The target was an Ig-like domain-containing protein from Clostridia.

Target sequence: MRKVFVDVTAVFSKEGILVPISFVWEDGERYEVDKILDCRNAASLKAGGCGVRYTCRVCGKETFLFLEDNRWFMEGK

Starting minibinder: PLSREERELLRFLRRALRVFEESGDVEVVLEFFRDHATPSISSEFMEFWQRNPGKSIIEVIEALIELLA

Structure prediction before any mutation:
């Protein structure tokens, strides 16, 4: 598994919890986050760092969107 | 006894948990945070959040309420 860094449009208060709205995948297409199903403190799959994992409904499927150190990534392959 | 900031945080968290209990929907809880959390509340919550790896936002809310109550 590899990290795929994505551009995310999100809403938040300046110092509060971010809510992702959409992202641009590797194919250059924008995908909408239809719903946030879970938000948790989760370690990165690459390393034992701390971050936020959102479980999102996108195109009828559940997928993870990670926020770590002000960067967003998804799992590739 | 709780400080003023801690009382405000506890009141906020209890409201957030009630929002979740009534809706069953994490997204509504996130919207509640966005709309009602002050910078002080957000900072305190995120500090506690960092000490709770693997926990969902709901679990962290519950744990912090229990700690403060």
């Amino acid at each position: 598994m590899r990290k795929v860094f994505v551009d995310v449009t999100a809403v938040f208060s300046k110092e509060g919890i971010l809510v992702p709205i959409s992202f641009v995948w590797e194919d250059g297409e924008r995908y909408e986050v239809d719903k946030i199903l879970d938000c948790r403190n989760a370690a990165s799959l690459k390393a034992g760092g701390c971050g936020v994992r959102y479980t999102c409904r996108v195109c009828g499927k559940e997928t993870f969107l990670f926020l770590e150190d002000n960067r967003w990534f998804m799992e590739g392959k | 006894p709780l400080s003023r900031e801690e009382r405000e945080l506890l009141r906020f968290l209890r409201r957030a948990l009630r929002v979740f209990e009534e809706s069953g929907d994490v997204e509504v809880v996130l919207e509640f945070f966005r709309d009602h959390a002050t910078p002080s509340i957000s900072s305190e919550f995120m500090e506690f959040w960092q000490r709770n790896p693997g926990k969902s936002i709901i679990e962290v809310i519950e744990a912090l309420i229990e700690l403060l109550a």

All structures and binding effects described here were computed, and only experiments could confirm them.

## Round 1: Q50M and K55M

The binder edits Q50M and K55M gave a predicted gain over the starting design, and this variant became the parent for further edits. In helix 3, Q50 had only grazed target N41, whereas the flexible, nonpolar methionine packed against it, and binder W49 stopped doing so. Loop position 55 kept its backbone hydrogen bond to target N41. Either edit could have supplied the benefit.

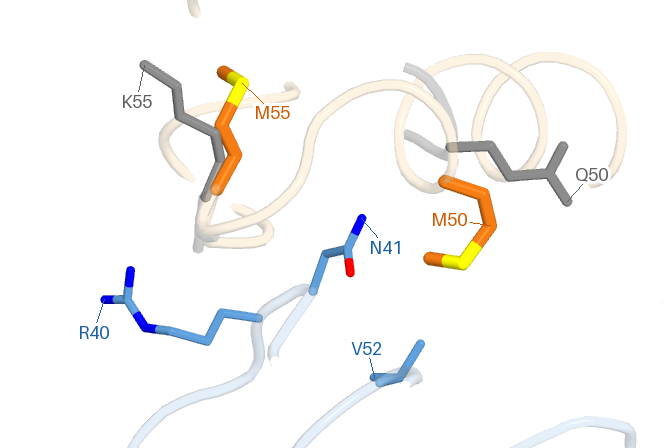
Q50M and K55M beside target R40, N41 and V52, with old side chains gray, new ones orange and target residues blue. These views use one predicted model apiece and draw its polar contacts as dashes; the discussion ignores those that don't recur across predictions.

## Round 2: S42Q and N52R

S42Q with N52R produced a predicted loss, so the parent stayed. In helix 3, the longer glutamine packed against target G16 and I17 and hydrogen-bonded to the I17 backbone, where serine had hardly reached. Loop position 52 kept its backbone bond to target N41. The added contacts did not explain the loss.

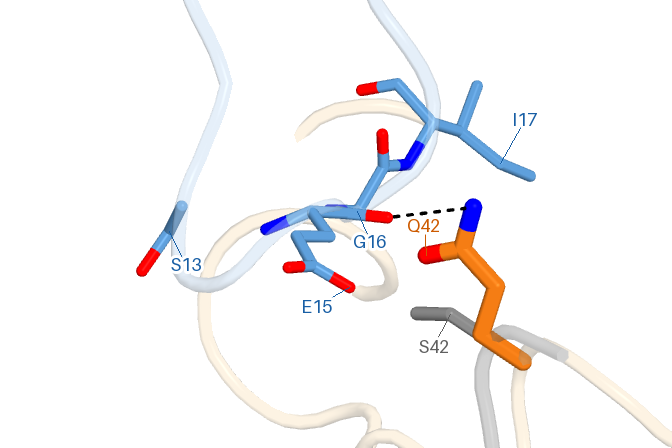
S42Q near target S13, E15, G16 and I17.

## Round 3: N52R

N52R alone left predicted binding about the same and was not kept. This loop residue bonded to target N41 through its backbone, which arginine could do as well as asparagine. The previous loss therefore seemed to involve S42Q, alone or in combination.

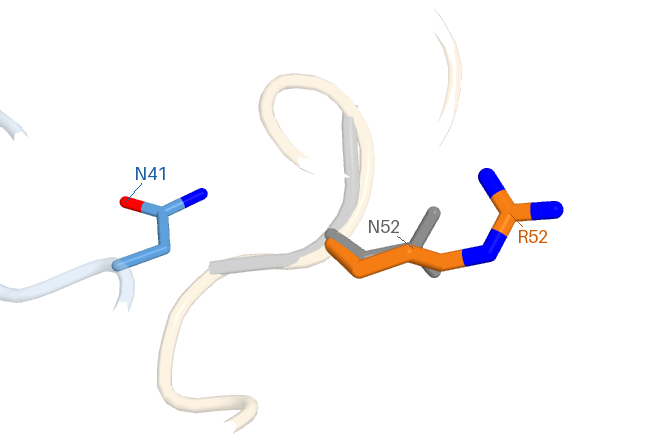
N52R next to target N41.

## Round 4: E27V and I57V

With E27V and I57V, the design was expected to be a much weaker binder and was dropped. In the parent, E27 of helix 2 lay against target K35 and hydrogen-bonded to the I36 backbone, while I57 of helix 4 paired its backbone with target C39. A valine side chain could not make glutamate's hydrogen bond, but the variant had no reliable placement from which to read a cause.

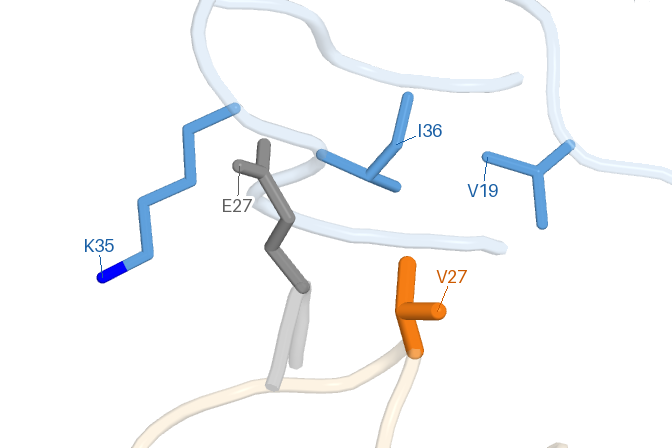
E27V with target V19, K35 and I36.

## Round 5: D25Y and E27M

D25Y and E27M brought a large predicted loss, and neither was retained. Together they removed the acidic groups beside target K35, including the salt bridge from binder loop residue D25. Lost charge pairing or the bulk of tyrosine may have mattered, although the modelled complex was too uncertain to tell.

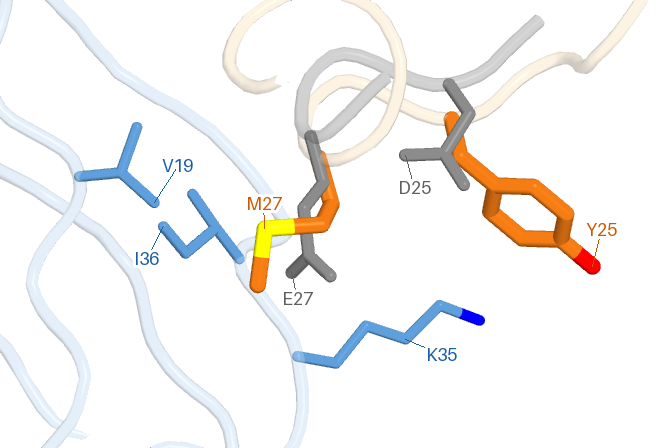
D25Y and E27M near target V19, K35 and I36.

## Round 6: E27D and I57Y

Pairing E27D with I57Y also led to a large predicted loss, leaving the parent in place. Aspartate kept the charge near target K35 but shortened its reach, and tyrosine put a large ring on the residue whose backbone met target C39. Crowding there was plausible, but no dependable binding geometry emerged.

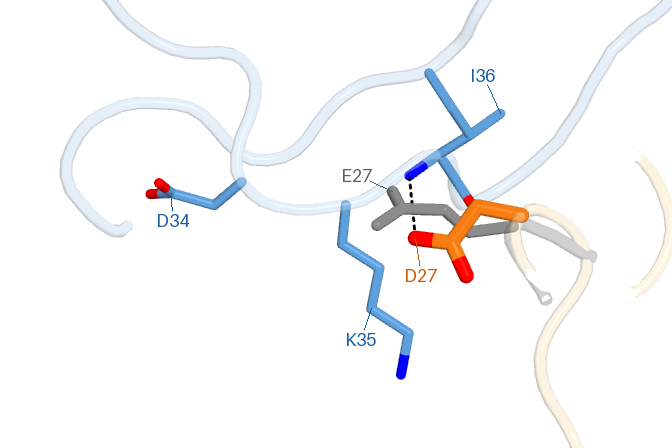
E27D beside target D34, K35 and I36.

## Round 7: D25N and P39L

The D25N and P39L variant was expected to be a weaker binder and was set aside. Neutral asparagine gave up the salt bridge to target K35, and binder E27 also lost its packing there. Leucine at position 39 in helix 3 reached target E15. The new contact may have been too little to offset the looser hold on that lysine.

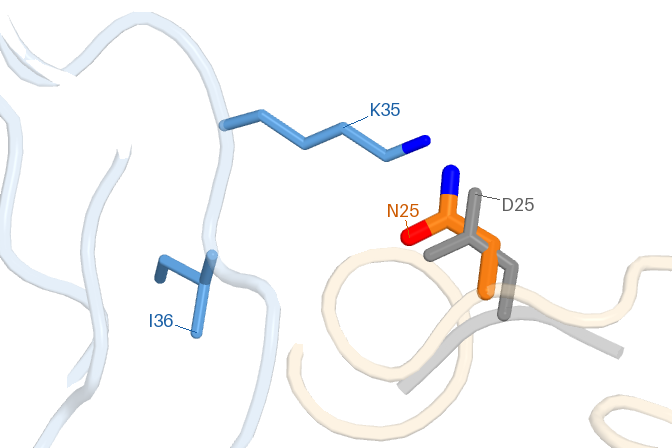
D25N with target K35 and I36.

## Round 8: P53A and M55I

P53A and M55I caused a large predicted loss and were discarded. Both sat in the binder loop beside target N41, which P53 brushed and M55 held backbone to backbone. Removing proline's ring and adding a beta-branched residue might have reshaped the loop, but the variant could not be placed with confidence.

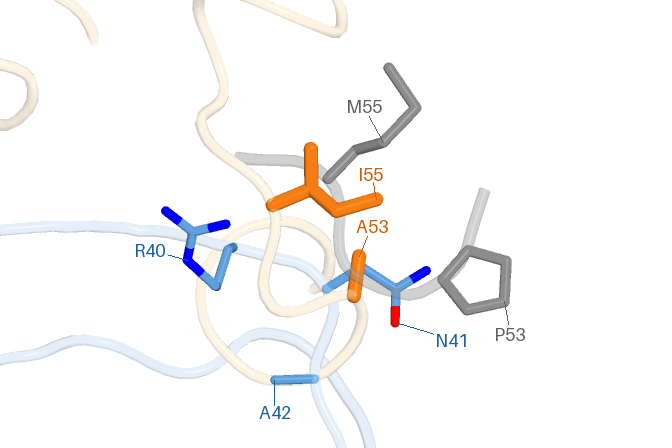
P53A and M55I, overlaid on the parent's pose, near target R40, N41 and A42.

## Round 9: L30R and R34W

For L30R with R34W, both in helix 2, the result was a large predicted loss, and the parent stood. L30 had packed against target I36 and C39, and R34 against target V11 and F12. How the variant would sit was unclear. A charge in leucine's nonpolar site was a likely cost, though the bulky tryptophan could also have interfered.

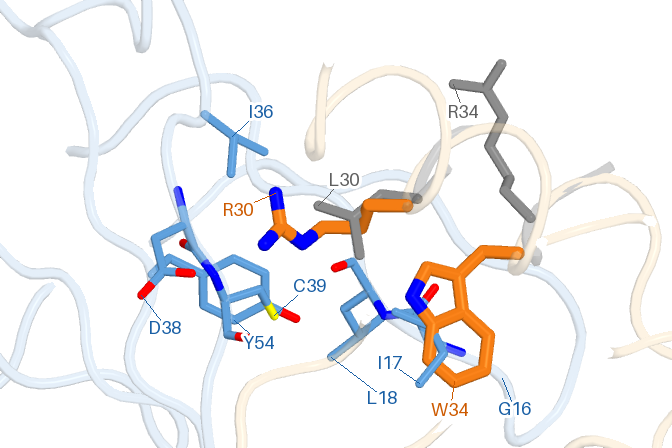
L30R and R34W, overlaid on the parent's pose, with target residues including G16, I17, I36 and C39.

## Round 10: E27G and R34N

E27G and R34N yielded a predicted gain and were carried forward. Asparagine 34 left target V11, packed against F12 and G16, and hydrogen-bonded to the I17 backbone, while its own backbone bonded to target S13. Glycine 27 gave up glutamate's contacts, and binder D25 traded its salt bridge with target K35 for packing. Binder V26 now met target I36, and binder L30 shifted from target C39 to I17. Smaller side chains may have let helix 2 settle differently, and E27 was evidently dispensable in this combination.

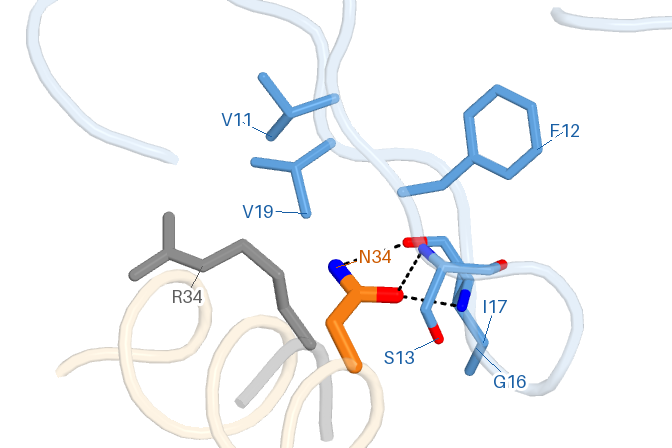
R34N among target V11, F12, S13, G16, I17 and V19.

## Round 11: P53E and I57V

With P53E and I57V, the design was expected to be a stronger binder and became the parent. The loop glutamate reached target A43. Valine 57 kept the backbone bond to target C39 and added packing there, while binder V26 gained a backbone pairing with target I36. Since I57V had also appeared in round 4, that loss probably reflected E27V or the different surroundings.

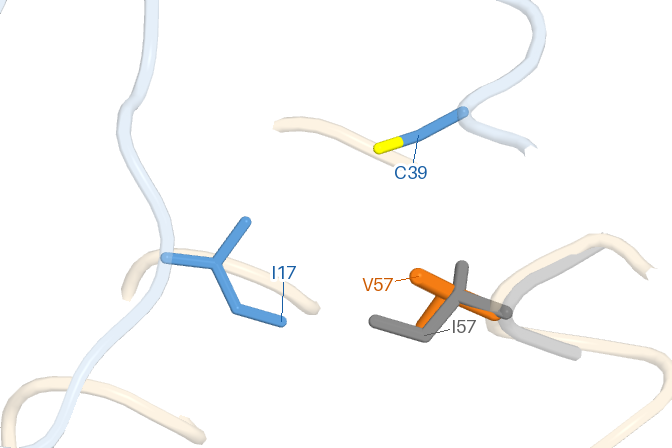
I57V beside target I17 and C39.

## Round 12: V29A and M46N

V29A and M46N resulted in a predicted loss and were not adopted. M46 in helix 3 had rested on target I17, and the shorter, polar asparagine lost that hydrophobic contact, a likely reason for the decline. Position 29 in helix 2 had no lasting target contact either way, though alanine might have affected the binder's own packing.

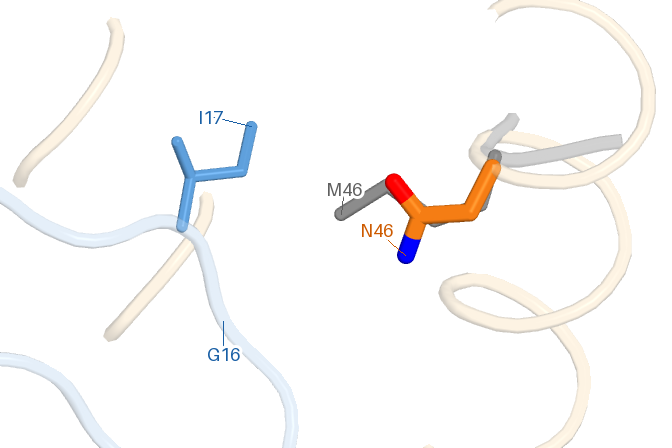
M46N near target G16 and I17.

## Round 13: R14K and N52R

Combining R14K with N52R gave a predicted loss, so the parent was unchanged. Position 14 in helix 1 stayed out of the interface, and position 52 kept its backbone bond to target N41. Elsewhere, binder V26 lost its backbone pairing with target I36, and binder W49 and V57 lost packing on target V52 and C39, respectively. This suggested an indirect effect that the edited residues' own contacts did not explain.

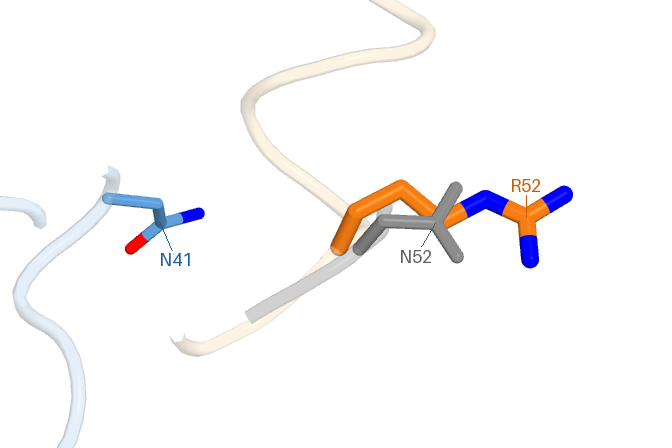
N52R alongside target N41.

## Round 14: P39A and E59Y

The variant carrying P39A and E59Y was expected to be a far weaker binder and was rejected. In the parent, P39 touched target E15, and E59 in helix 4 formed a salt bridge with target R40. Tyrosine could not supply that charge, and alanine might have altered helix 3. Without a trustworthy modelled complex, both explanations remained tentative.

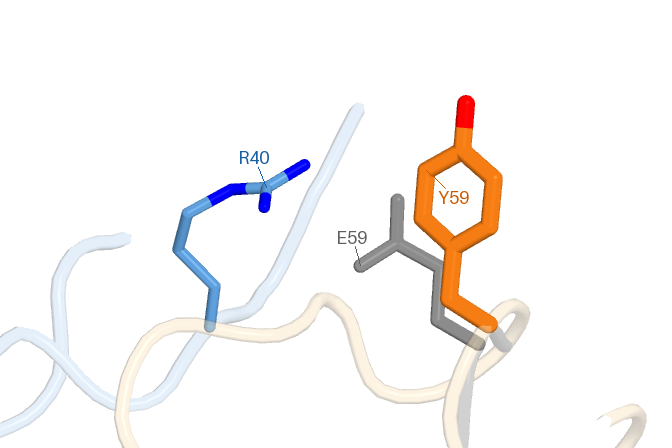
E59Y, overlaid on the parent's pose, beside target R40.

## Round 15: N34I and S43R

N34I and S43R delivered a predicted gain, and both entered the parent. Isoleucine replaced asparagine's hydrogen bonds with packing against target S13 and I17, and binder D25 gained a hydrogen bond to the backbone of target I36. Position 43 in helix 3 made no persistent target contact before or after. Nonpolar cover of target I17 was thus a plausible explanation, although the edits were not tested apart.

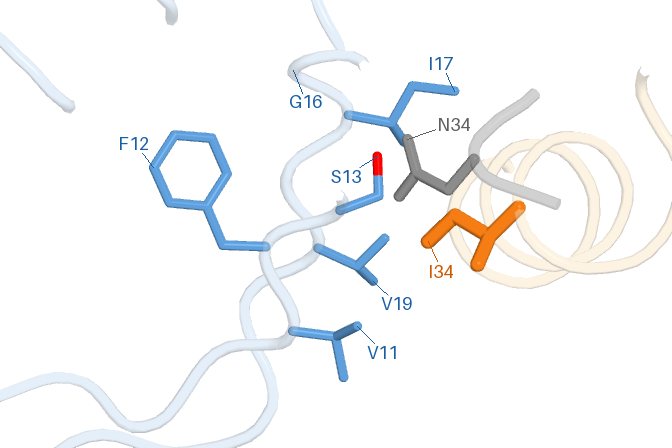
N34I among target V11, F12, S13, G16, I17 and V19.

## Round 16: I34R and M55K

I34R and M55K, both returns to starting residues, produced a large predicted loss and were abandoned. Arginine packed against target V11 and S13 but left I17, and binder D25 lost its bond to target I36. Lysine 55 preserved the backbone bond to target N41. Each edit put a charge in place of a nonpolar side chain, and either could have contributed.

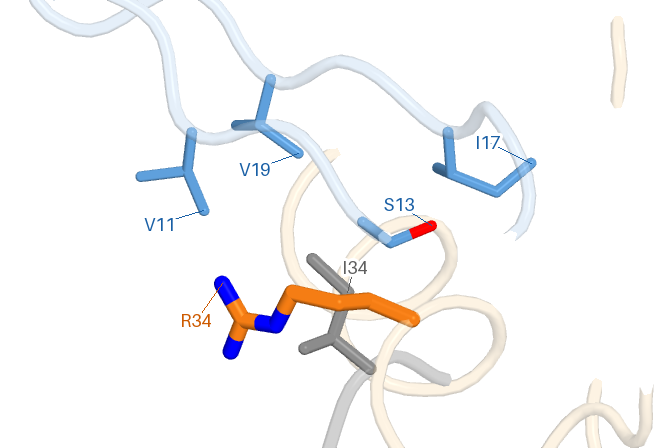
I34R with target V11, S13, I17 and V19.

## Round 17: S42Q

S42Q by itself made essentially no difference to predicted binding, so serine stayed. Glutamine kept the packing on target E15, reached I17 and hydrogen-bonded to S13, while binder R43 gained a salt bridge to target E15. As in round 2, extra contacts did not translate into a predicted gain.

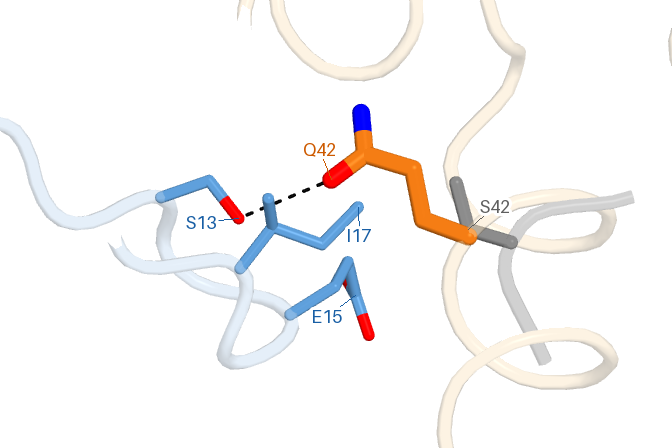
S42Q beside target S13, E15 and I17.

## Round 18: W49F

W49F gave a predicted gain and was kept. In helix 3, phenylalanine preserved tryptophan's packing against target C39, R40, N41 and V52, along with its backbone bond to N41. Binder F45 gained contact with target I17, and the backbones of binder M50 and N52 gained bonds to target N41. The smaller aromatic ring may have filled the same site while letting its neighbours approach more closely.

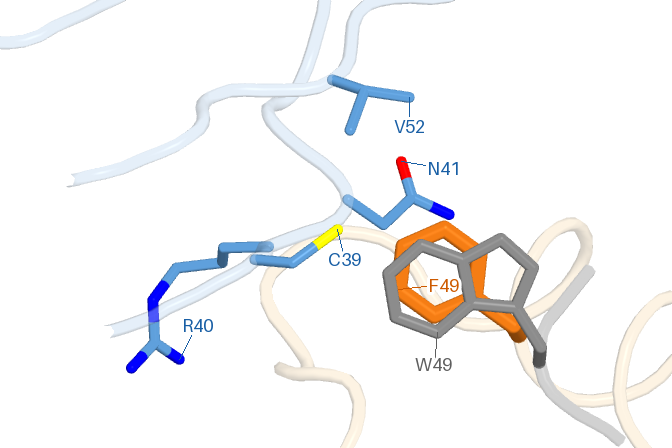
W49F against target C39, R40, N41 and V52.

## What the predictions favored

The round 18 design was the best overall and was expected to be a much stronger binder than the start. It carried E27G, R34I, S43R, W49F, Q50M, P53E, K55M and I57V.

Final sequence: PLSREERELLRFLRRALRVFEESGDVGVVLEFFIDHATPSISREFMEFFMRNEGMSVIEVIEALIELLA

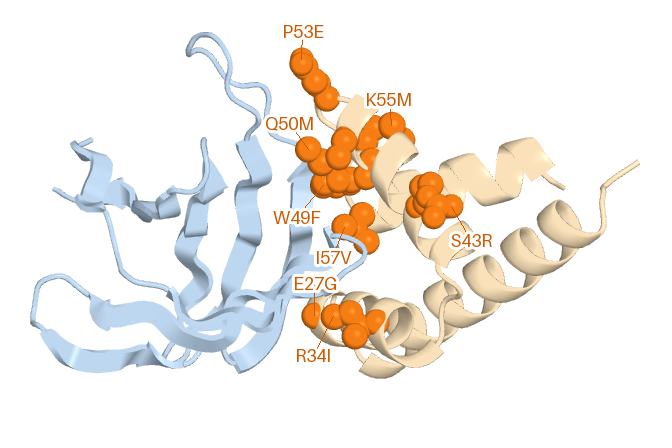
The whole final complex, with the target pale blue, the binder pale orange and side chains that differ from the start as orange spheres.

The predictions favored nonpolar cover around target I17, supplied by binder L30, F33, I34, F45 and M46. Beside target C39, R40, N41 and V52, they preferred phenylalanine to tryptophan at binder position 49, the only gain traced to a single edit. Compact valines at binder positions 26 and 57 combined packing with backbone bonds to target I36 and C39, respectively, and the backbones of binder F49, M50, N52, G54 and M55 held target N41. Acidic residues suited binder positions 25 and 59, next to target K35 and R40, while glycine sufficed at position 27.

The changes to avoid were less certain because they came in pairs. Predicted losses accompanied putting arginine in place of binder L30 or I34, a short polar residue at 46, a bulky ring at 57, and removal of the acid at 25 or 59. Overall, the predictions favored moderately sized hydrophobic side chains against the target's strands, with the backbone hydrogen bonds along those strands left intact.